# Reading an antibody interface with bacteriohemerythrin

The starting design is an antibody Fv that sits against a largely helical face of bacteriohemerythrin from Bacillota. A structure prediction model supplies every structure and binding outcome here, and none is measured.

Target: MIQWKESYRLGIEEIDEQHKKLFEIANRAYELLKNDFVTDKYDRIVDIIEELKDYAVYHFSFEEKYMASIKYRKLFSHKVIHDDFIAKINEVDLDNVDESQDEYLLGILDFVVQWIEQHILGTDRQYVS

Starting design: VH: EVQLQESGPSLVKPSQTLSLTCSVTGDSVSSLAISWIRKFPGNKLEYMGYITSDGDTAYHPSLKSRISITRDTSKNQYYLQLNSVTTEDTATYYCARRRPYYWGQGTSVTVSS VL: DIVLTQSPATLSVTPGDSVSLSCRASQSVYSEVHWYQQKSHESPRLLIKYASKLMSGIPSRFSGSGSGTDFTLSINSVETEDFGMYFCQQHSTLIATFGGGTKLEIK

Predicted structure:
């Protein structure tokens, strides 16, 4: 179970709500993947992963505009971190996923969630003070 | 294989509400993420909005006051409602999945007196 | 909002020519650009996703490149079946946007 924690809060309302939304989307995919009573769930899980990718890209664009608005000196290096993550997640092959790939889908979700958590706790915290 | 088919009236009068249905068939068991897109005369495409697998919606800002996207998960049907139409809403309307970016065949709607 | 400018609006070629179609975004869209082909009386068909990833079943004469604001769809040795409309789409925002299209037509 992956949930938003108050320790993730940065104090910027829209950014905090977007971070919370990312975990909510990821958790829906986890809950569905772990539900043994749902057959033929893989198209739904893939749709949720694509929703997560889309929301992450939207969120990074919002963050970068926020960082520009406060003239954050490390904006460029922060954007490189965002660009690298987007490139990695875009390389993930979600075409033709089927029921034999539960571990593959779980690995994708774990990667995305761990990355987001570490990003919020480490990198994003640097632009708030 | 998921297939999408749009249906609804081909002619709507100005000031009325346009109502379209996207029927989803195939291996879908429950709710999917569905987008509505329209193509105007002259080949201009507009992304109107979407509904997520959760039922959350987002709409193009220019349409926000008069658009509604809803669904009936028990029927695997998705609905577009556009209120107070004008002749400028004449277009071919498509529903589409985000993955793998499949589009329905489209349904042509004319708004005319 | 993000504006996608496609150029040229019309491209007249002879089969066998190689062509490039341009899509320019008003701000960075990362690599979140997709290319569609639409022939008369058909639905759009996805050719390229994420700027450069060729979709299964699309001929290898199609390729895509670019990131940030400048994107290109290339067709090496145009065939008669390739004539039609080409659209780029960006999806770096929750509401995607489309370019105005390029018509590829026979000279």

HC and LC mark the binder's heavy and light chains, each numbered sequentially.

At the centre, HC Arg97, Arg98 and Arg99 in CDR-H3 form salt bridges with target Asp47, Asp54 and Asp43, respectively. In CDR-H2 the charges are reversed, with HC Asp54 and Asp56 meeting target Arg28 and Lys21. LC Tyr30 lies against target Val57 and Ile86, and LC Leu94 against target Tyr55 and Tyr58.

## The loops around the centre

What happens on changing LC glutamate 32 to histidine, LC histidine 91 to serine and LC threonine 93 to aspartate? Predicted affinity falls sharply, so the starting design remains the current lead. Beforehand, LC Glu32 rests on target Val57 and hydrogen bonds to target Asn90, LC His91 grazes target Asp54, and LC Thr93 has no steady partner. The variant cannot be placed reliably. An added carboxylate may be unwelcome near this acidic surface, but no change is isolated.

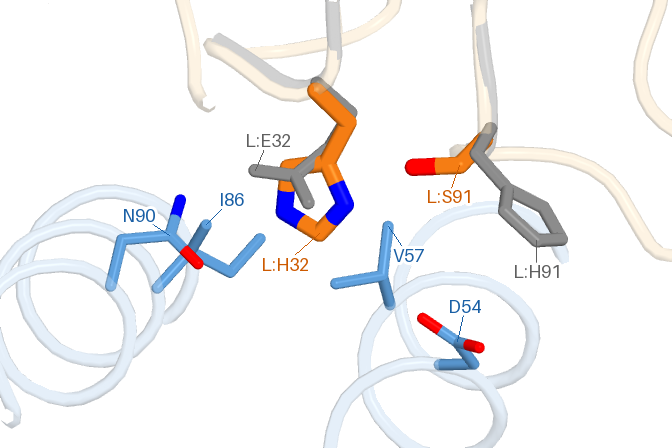
LC glutamate 32 to histidine and histidine 91 to serine, overlaid on the earlier pose near target Asp54, Val57 and Asn90, with old side chains gray, new ones orange and target residues blue. Dashes in these pictures mark polar contacts in a single prediction; a bond that most other predictions lack is treated as absent in the text.

How about HC leucine 32 to tyrosine, HC serine 53 to threonine and LC serine 92 to alanine? This set is predicted to be strongly deleterious and is dropped. HC Thr53 keeps the hydrogen bond to target Arg28, and LC Ala92 still skims target Val57 and Tyr58. HC Leu32 brushes target Asp43, Arg44 and Asp47, whereas tyrosine brushes only the last. Next door, HC Ala33 loses its backbone hydrogen bond to target Asp47, suggesting that the larger ring shifts the loop.

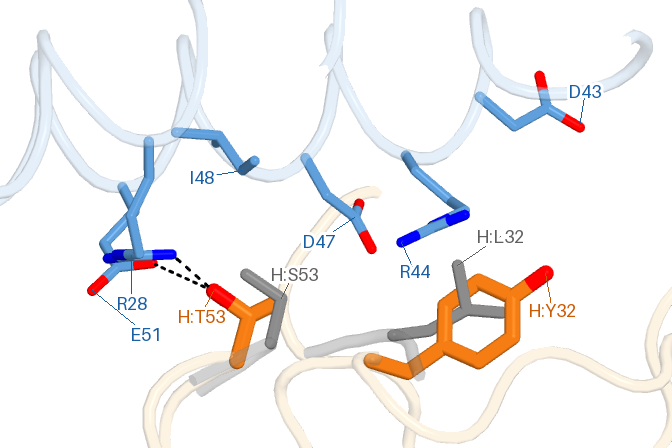
HC leucine 32 to tyrosine and serine 53 to threonine, with target Arg28, Asp43, Arg44 and Asp47.

What follows from HC serine 30 to threonine with HC aspartate 54 to asparagine? Predicted affinity rises, and this variant becomes the current lead. HC residue 30 makes only glancing contact with target Arg44 either way. HC Asn54 gives up the salt bridge to target Arg28 but still lies against it, while LC Lys53 gains a hydrogen bond to the backbone of target Asn90. The salt bridge appears dispensable, though the local contacts do not explain the gain.

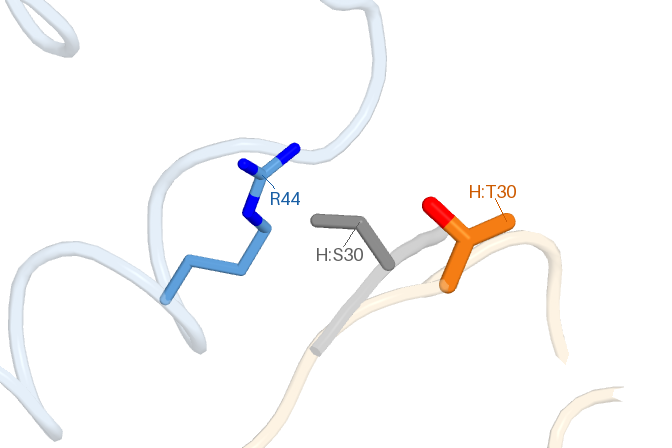
HC serine 30 to threonine, beside target Arg44.

How does the design respond to HC aspartate 27 to glutamate and LC tyrosine 30 to proline? The pair is predicted to diminish binding greatly and is discarded. No dependable structure of the complex emerges. HC Glu27 retains a negative charge that, in the current lead, sits near target Asp40 and Asp43. Proline removes a ring that covers target Val57 and Ile86, along with hydrogen bonds to target Glu64 and the backbone of target Ser61. That loss seems the likelier cause.

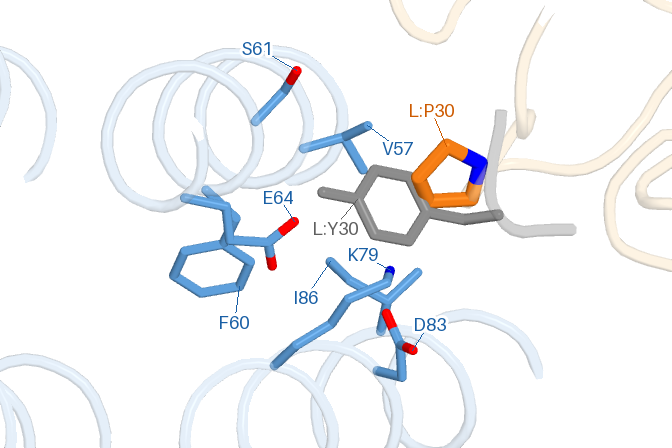
LC tyrosine 30 to proline, with target Val57, Ser61, Glu64 and Ile86.

## The light chain near target Asp54 and Val57

What if LC glutamate 32 to histidine and LC histidine 91 to serine return, now with LC serine 92 to alanine? The combination is predicted to boost binding, and all three changes enter the current lead. LC His32 preserves the contacts with target Val57 and Asn90, leans on target Lys53 and hydrogen bonds to target Asp54. LC Ser91 also hydrogen bonds to that aspartate, which the old histidine only grazes. Elsewhere, HC Asn54 gains a hydrogen bond to target Glu24, and HC Arg98 and Arg99 add contacts with target Asp47. HC Ala33 loses its hold on that residue, and HC Thr52 eases away from target Glu51.

Offering donors to a carboxylate while removing a nearby negative charge plausibly helps. The first round shares two of these changes, so its loss may reflect LC Asp93, although LC residue 92 and the heavy chain also differ.

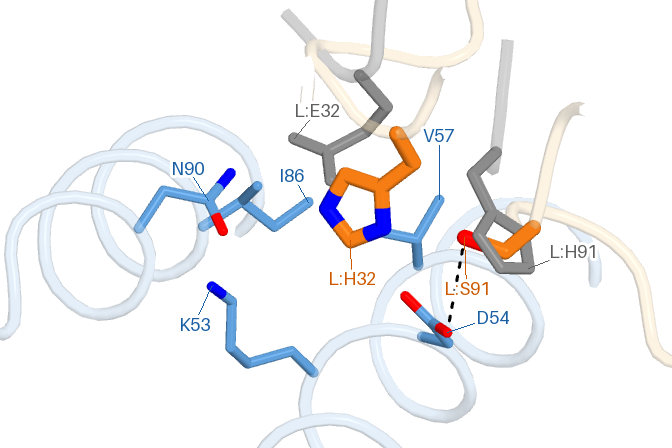
LC glutamate 32 to histidine and histidine 91 to serine, with target Lys53, Asp54, Val57 and Asn90.

Where do HC threonine 30 to serine, HC tyrosine 101 to lysine and LC histidine 32 to glutamine take the design? Together they are predicted to be neutral, and the current lead stands. LC Gln32 holds target Val57 and Asn90 but releases target Lys53 and Asp54. HC Lys101 loses the tyrosine's hydrogen bond to target Glu50. HC residue 30 switches its hydrogen bonding from target Arg44 to target Asp40, and HC Ala33 regains target Asp47. Gains and losses may cancel.

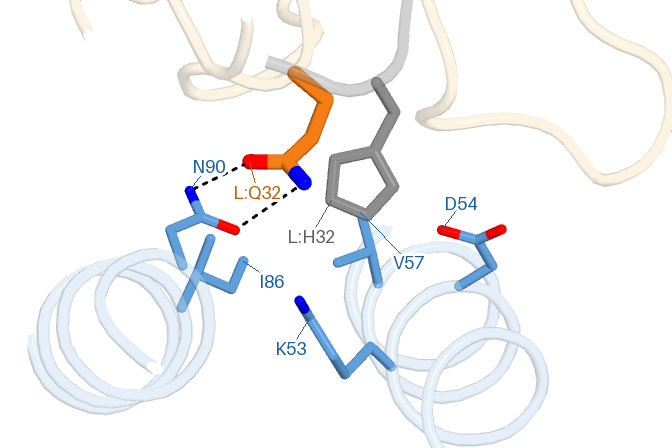
LC histidine 32 to glutamine, with target Lys53, Asp54, Val57 and Asn90.

What comes of HC aspartate 56 to asparagine with LC alanine 92 to isoleucine? Predicted affinity falls steeply, and neither change is kept. The variant's placement is uncertain. Neutralising HC Asp56 should ease repulsion from target Glu24, but it sacrifices the salt bridge to target Lys21. Isoleucine may also crowd target Val57 and Tyr58, which LC Ala92 only skims.

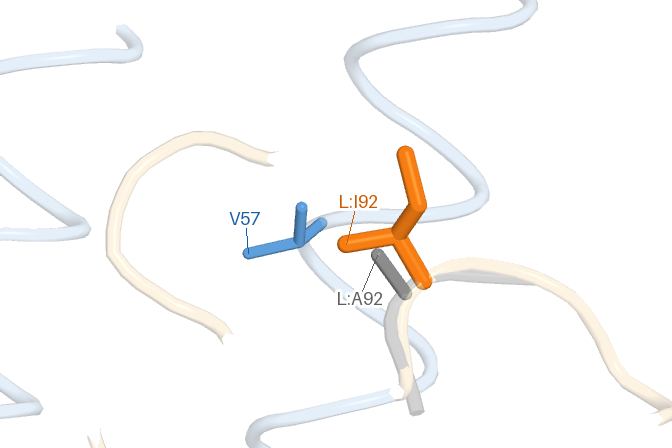
LC alanine 92 to isoleucine, beside target Val57.

## CDR-H3 and the acidic stretch

How do HC serine 28 to proline, HC arginine 99 to leucine and LC serine 91 to asparagine fare? They are predicted to be highly deleterious, leaving the current lead in place. HC Arg99 by now forms salt bridges with target Asp47 and Asp54, whereas leucine finds no lasting contact. HC Arg97 and Arg98 pick up those partners, but HC Arg98 loses target Asp43 and Asp47. LC Asn91 touches target Asp54 without serine's hydrogen bond, and HC Pro28 adds only a faint contact with target Asp40. Poorer pairing with the carboxylates probably underlies the loss.

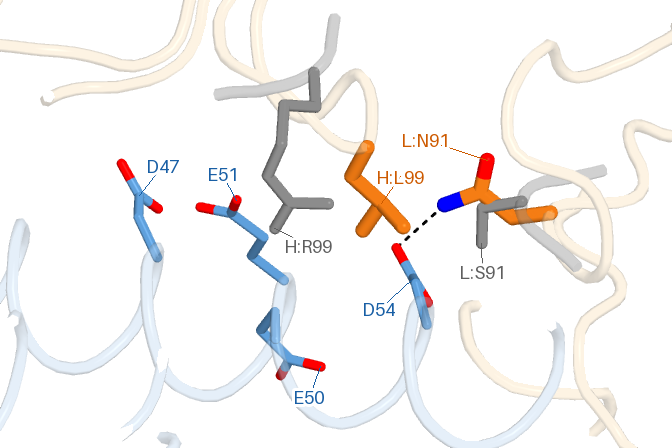
HC arginine 99 to leucine and LC serine 91 to asparagine, with target Asp47, Glu50, Glu51 and Asp54.

What about HC serine 28 to glutamine with LC lysine 49 to arginine? Predicted affinity holds about level, and the pair is not adopted. LC Arg49 keeps lysine's salt bridge to target Glu50 and adds another to target Asp95. HC residue 28, previously without a steady partner, just reaches target Asp40. An extra salt bridge at the rim may be worth little because water competes for the charges.

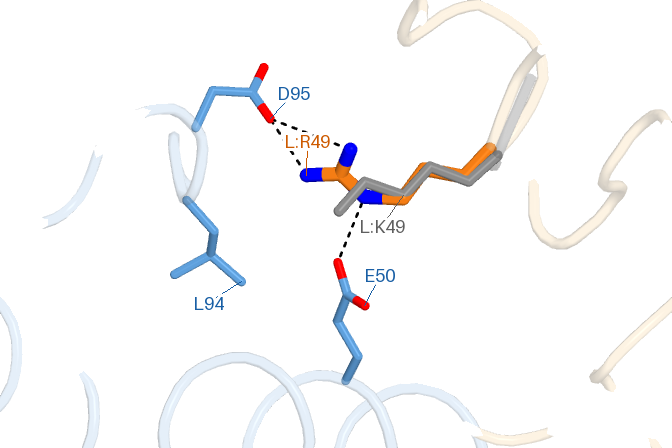
LC lysine 49 to arginine, with target Glu50 and Asp95.

What is the effect of HC aspartate 27 to leucine, HC arginine 99 to tyrosine and LC leucine 94 to isoleucine? The trio is predicted to diminish binding substantially and is set aside. HC Tyr99 spreads across target Asp47, Glu50, Glu51 and Asp54 but cannot form salt bridges, and HC Arg98 again loses target Asp43 and Asp47. LC Ile94 retains target Tyr55 and Tyr58, while HC Leu27 newly grazes target Asp43. Polar contacts gained elsewhere apparently fail to compensate. Both replacements of HC Arg99 suggest that its charge matters, though neither is tested alone.

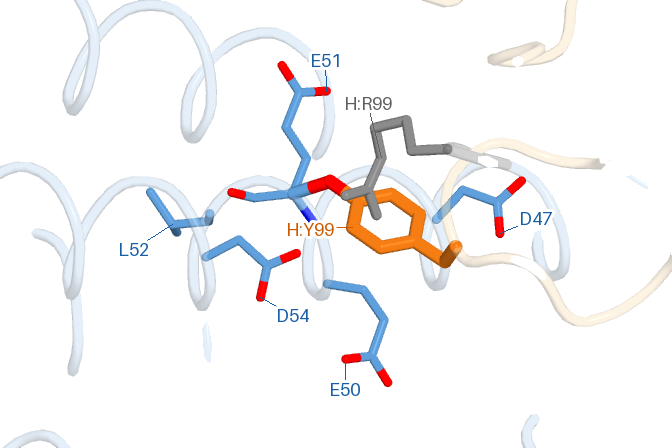
HC arginine 99 to tyrosine, with target Asp47, Glu50, Glu51 and Asp54.

## Across the light chain face

What results from HC threonine 52 to alanine, LC serine 91 to tyrosine and LC leucine 94 to alanine? Predicted affinity falls far below that of the current lead, which stays. With no reliable placement, only the old contacts offer clues. Tyrosine may be too large where LC Ser91 meets target Asp54, and alanine offers target Tyr55 and Tyr58 much less surface than leucine. HC Thr52 has only slight contacts to lose, with target Lys21 and Glu51.

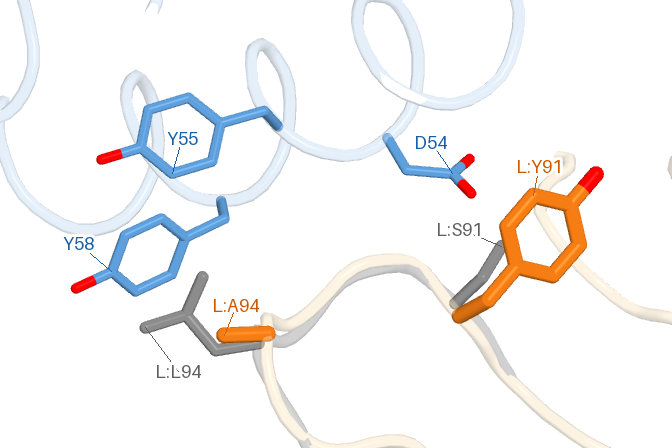
LC serine 91 to tyrosine and leucine 94 to alanine, overlaid on the earlier pose near target Asp54, Tyr55 and Tyr58.

And LC histidine 32 to arginine with LC lysine 53 to tyrosine? This round is predicted to be severely deleterious, and nothing carries forward. The binding geometry is unresolved. Arginine might suit target Asp54, but it is longer than histidine and could be repelled by target Lys53. The binder's own LC Lys53 only brushes target Asp95 beforehand, though its replacement may contribute.

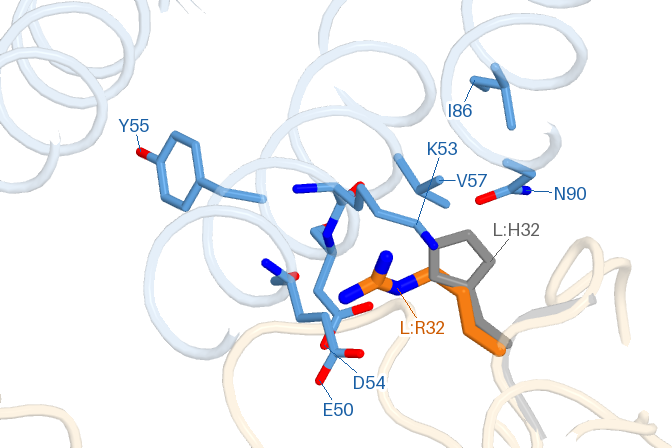
LC histidine 32 to arginine, overlaid on the earlier pose near target Lys53, Asp54, Val57 and Asn90.

What do HC tyrosine 101 to histidine, LC tyrosine 30 to arginine and LC leucine 94 to alanine bring? They bring a large fall in predicted affinity, so the current lead is unchanged. In that lead, HC Tyr101 hydrogen bonds to target Glu50. LC Tyr30 covers target Val57 and Ile86 and now hydrogen bonds to target Lys79 and Asp83, while LC Leu94 meets target Tyr55 and Tyr58. The variant settles into no trustworthy arrangement, perhaps because so much packing is disturbed at once.

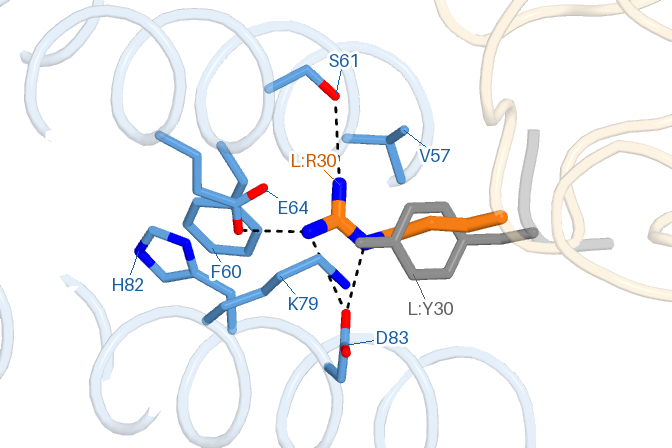
LC tyrosine 30 to arginine, with target Val57, Lys79 and Asp83.

How do HC arginine 97 to lysine, LC tyrosine 50 to phenylalanine and LC serine 91 to aspartate play out? They are predicted to diminish binding heavily and are not retained. The new contacts cannot be read with confidence. Phenylalanine lacks the hydroxyl of LC Tyr50, which hydrogen bonds to target Asp54 and the backbone of target Glu50. LC Asp91 would face target Asp54 with a like charge in place of a donor. Both seem likelier causes than replacing HC Arg97, which here only grazes target Asp43.

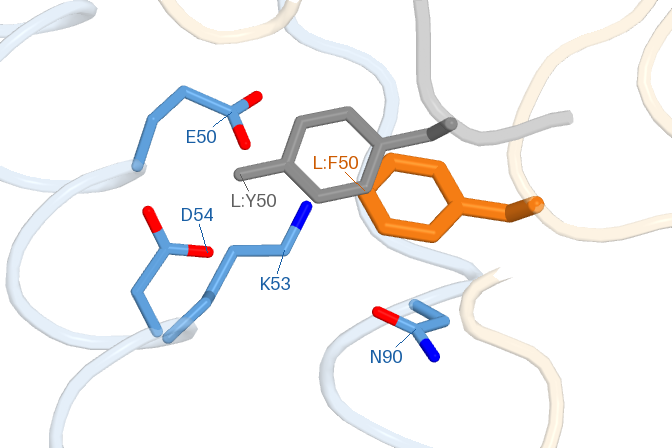
LC tyrosine 50 to phenylalanine, with target Glu50, Lys53, Asp54 and Asn90.

## The whole interface

The best design is the lead from the fifth round, with predicted affinity far above the start. It carries HC serine 30 to threonine, HC aspartate 54 to asparagine, LC glutamate 32 to histidine, LC histidine 91 to serine and LC serine 92 to alanine.

Final design: VH: EVQLQESGPSLVKPSQTLSLTCSVTGDSVTSLAISWIRKFPGNKLEYMGYITSNGDTAYHPSLKSRISITRDTSKNQYYLQLNSVTTEDTATYYCARRRPYYWGQGTSVTVSS VL: DIVLTQSPATLSVTPGDSVSLSCRASQSVYSHVHWYQQKSHESPRLLIKYASKLMSGIPSRFSGSGSGTDFTLSINSVETEDFGMYFCQQSATLIATFGGGTKLEIK

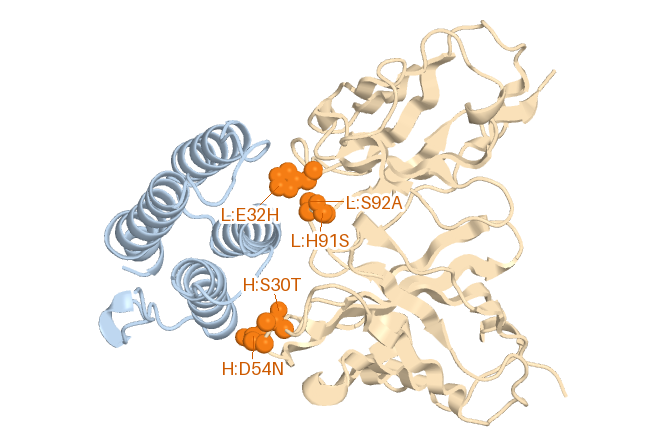
The whole final complex, with the target pale blue, the binder pale orange and side chains that differ from the start as orange spheres.

Every round combines changes, so preferences at single positions are inferences. The predictions favor arginines at HC 98 and 99 facing target Asp43, Asp47, Glu50 and Asp54, with lysine or arginine at LC 49 alongside. Around target Asp54 they favor hydrogen bond donors that fit: LC His32, Tyr50 and the small Ser91. Nonpolar contact comes from an aromatic ring at LC 30 over target Val57 and Ile86, and leucine at LC 94 against target Tyr55 and Tyr58. At the heavy chain edge, polar HC Thr30, Ser53 and Asn54 meet the target's arginines, and acidic HC Asp56 pairs with target Lys21.

The predictions disfavor sets that remove the charge at HC 99, add acids at LC 91 or 93, put bulky residues at HC 32 or LC 91 or 92, place arginine at LC 32, or strip away the packing at LC 30 and 94.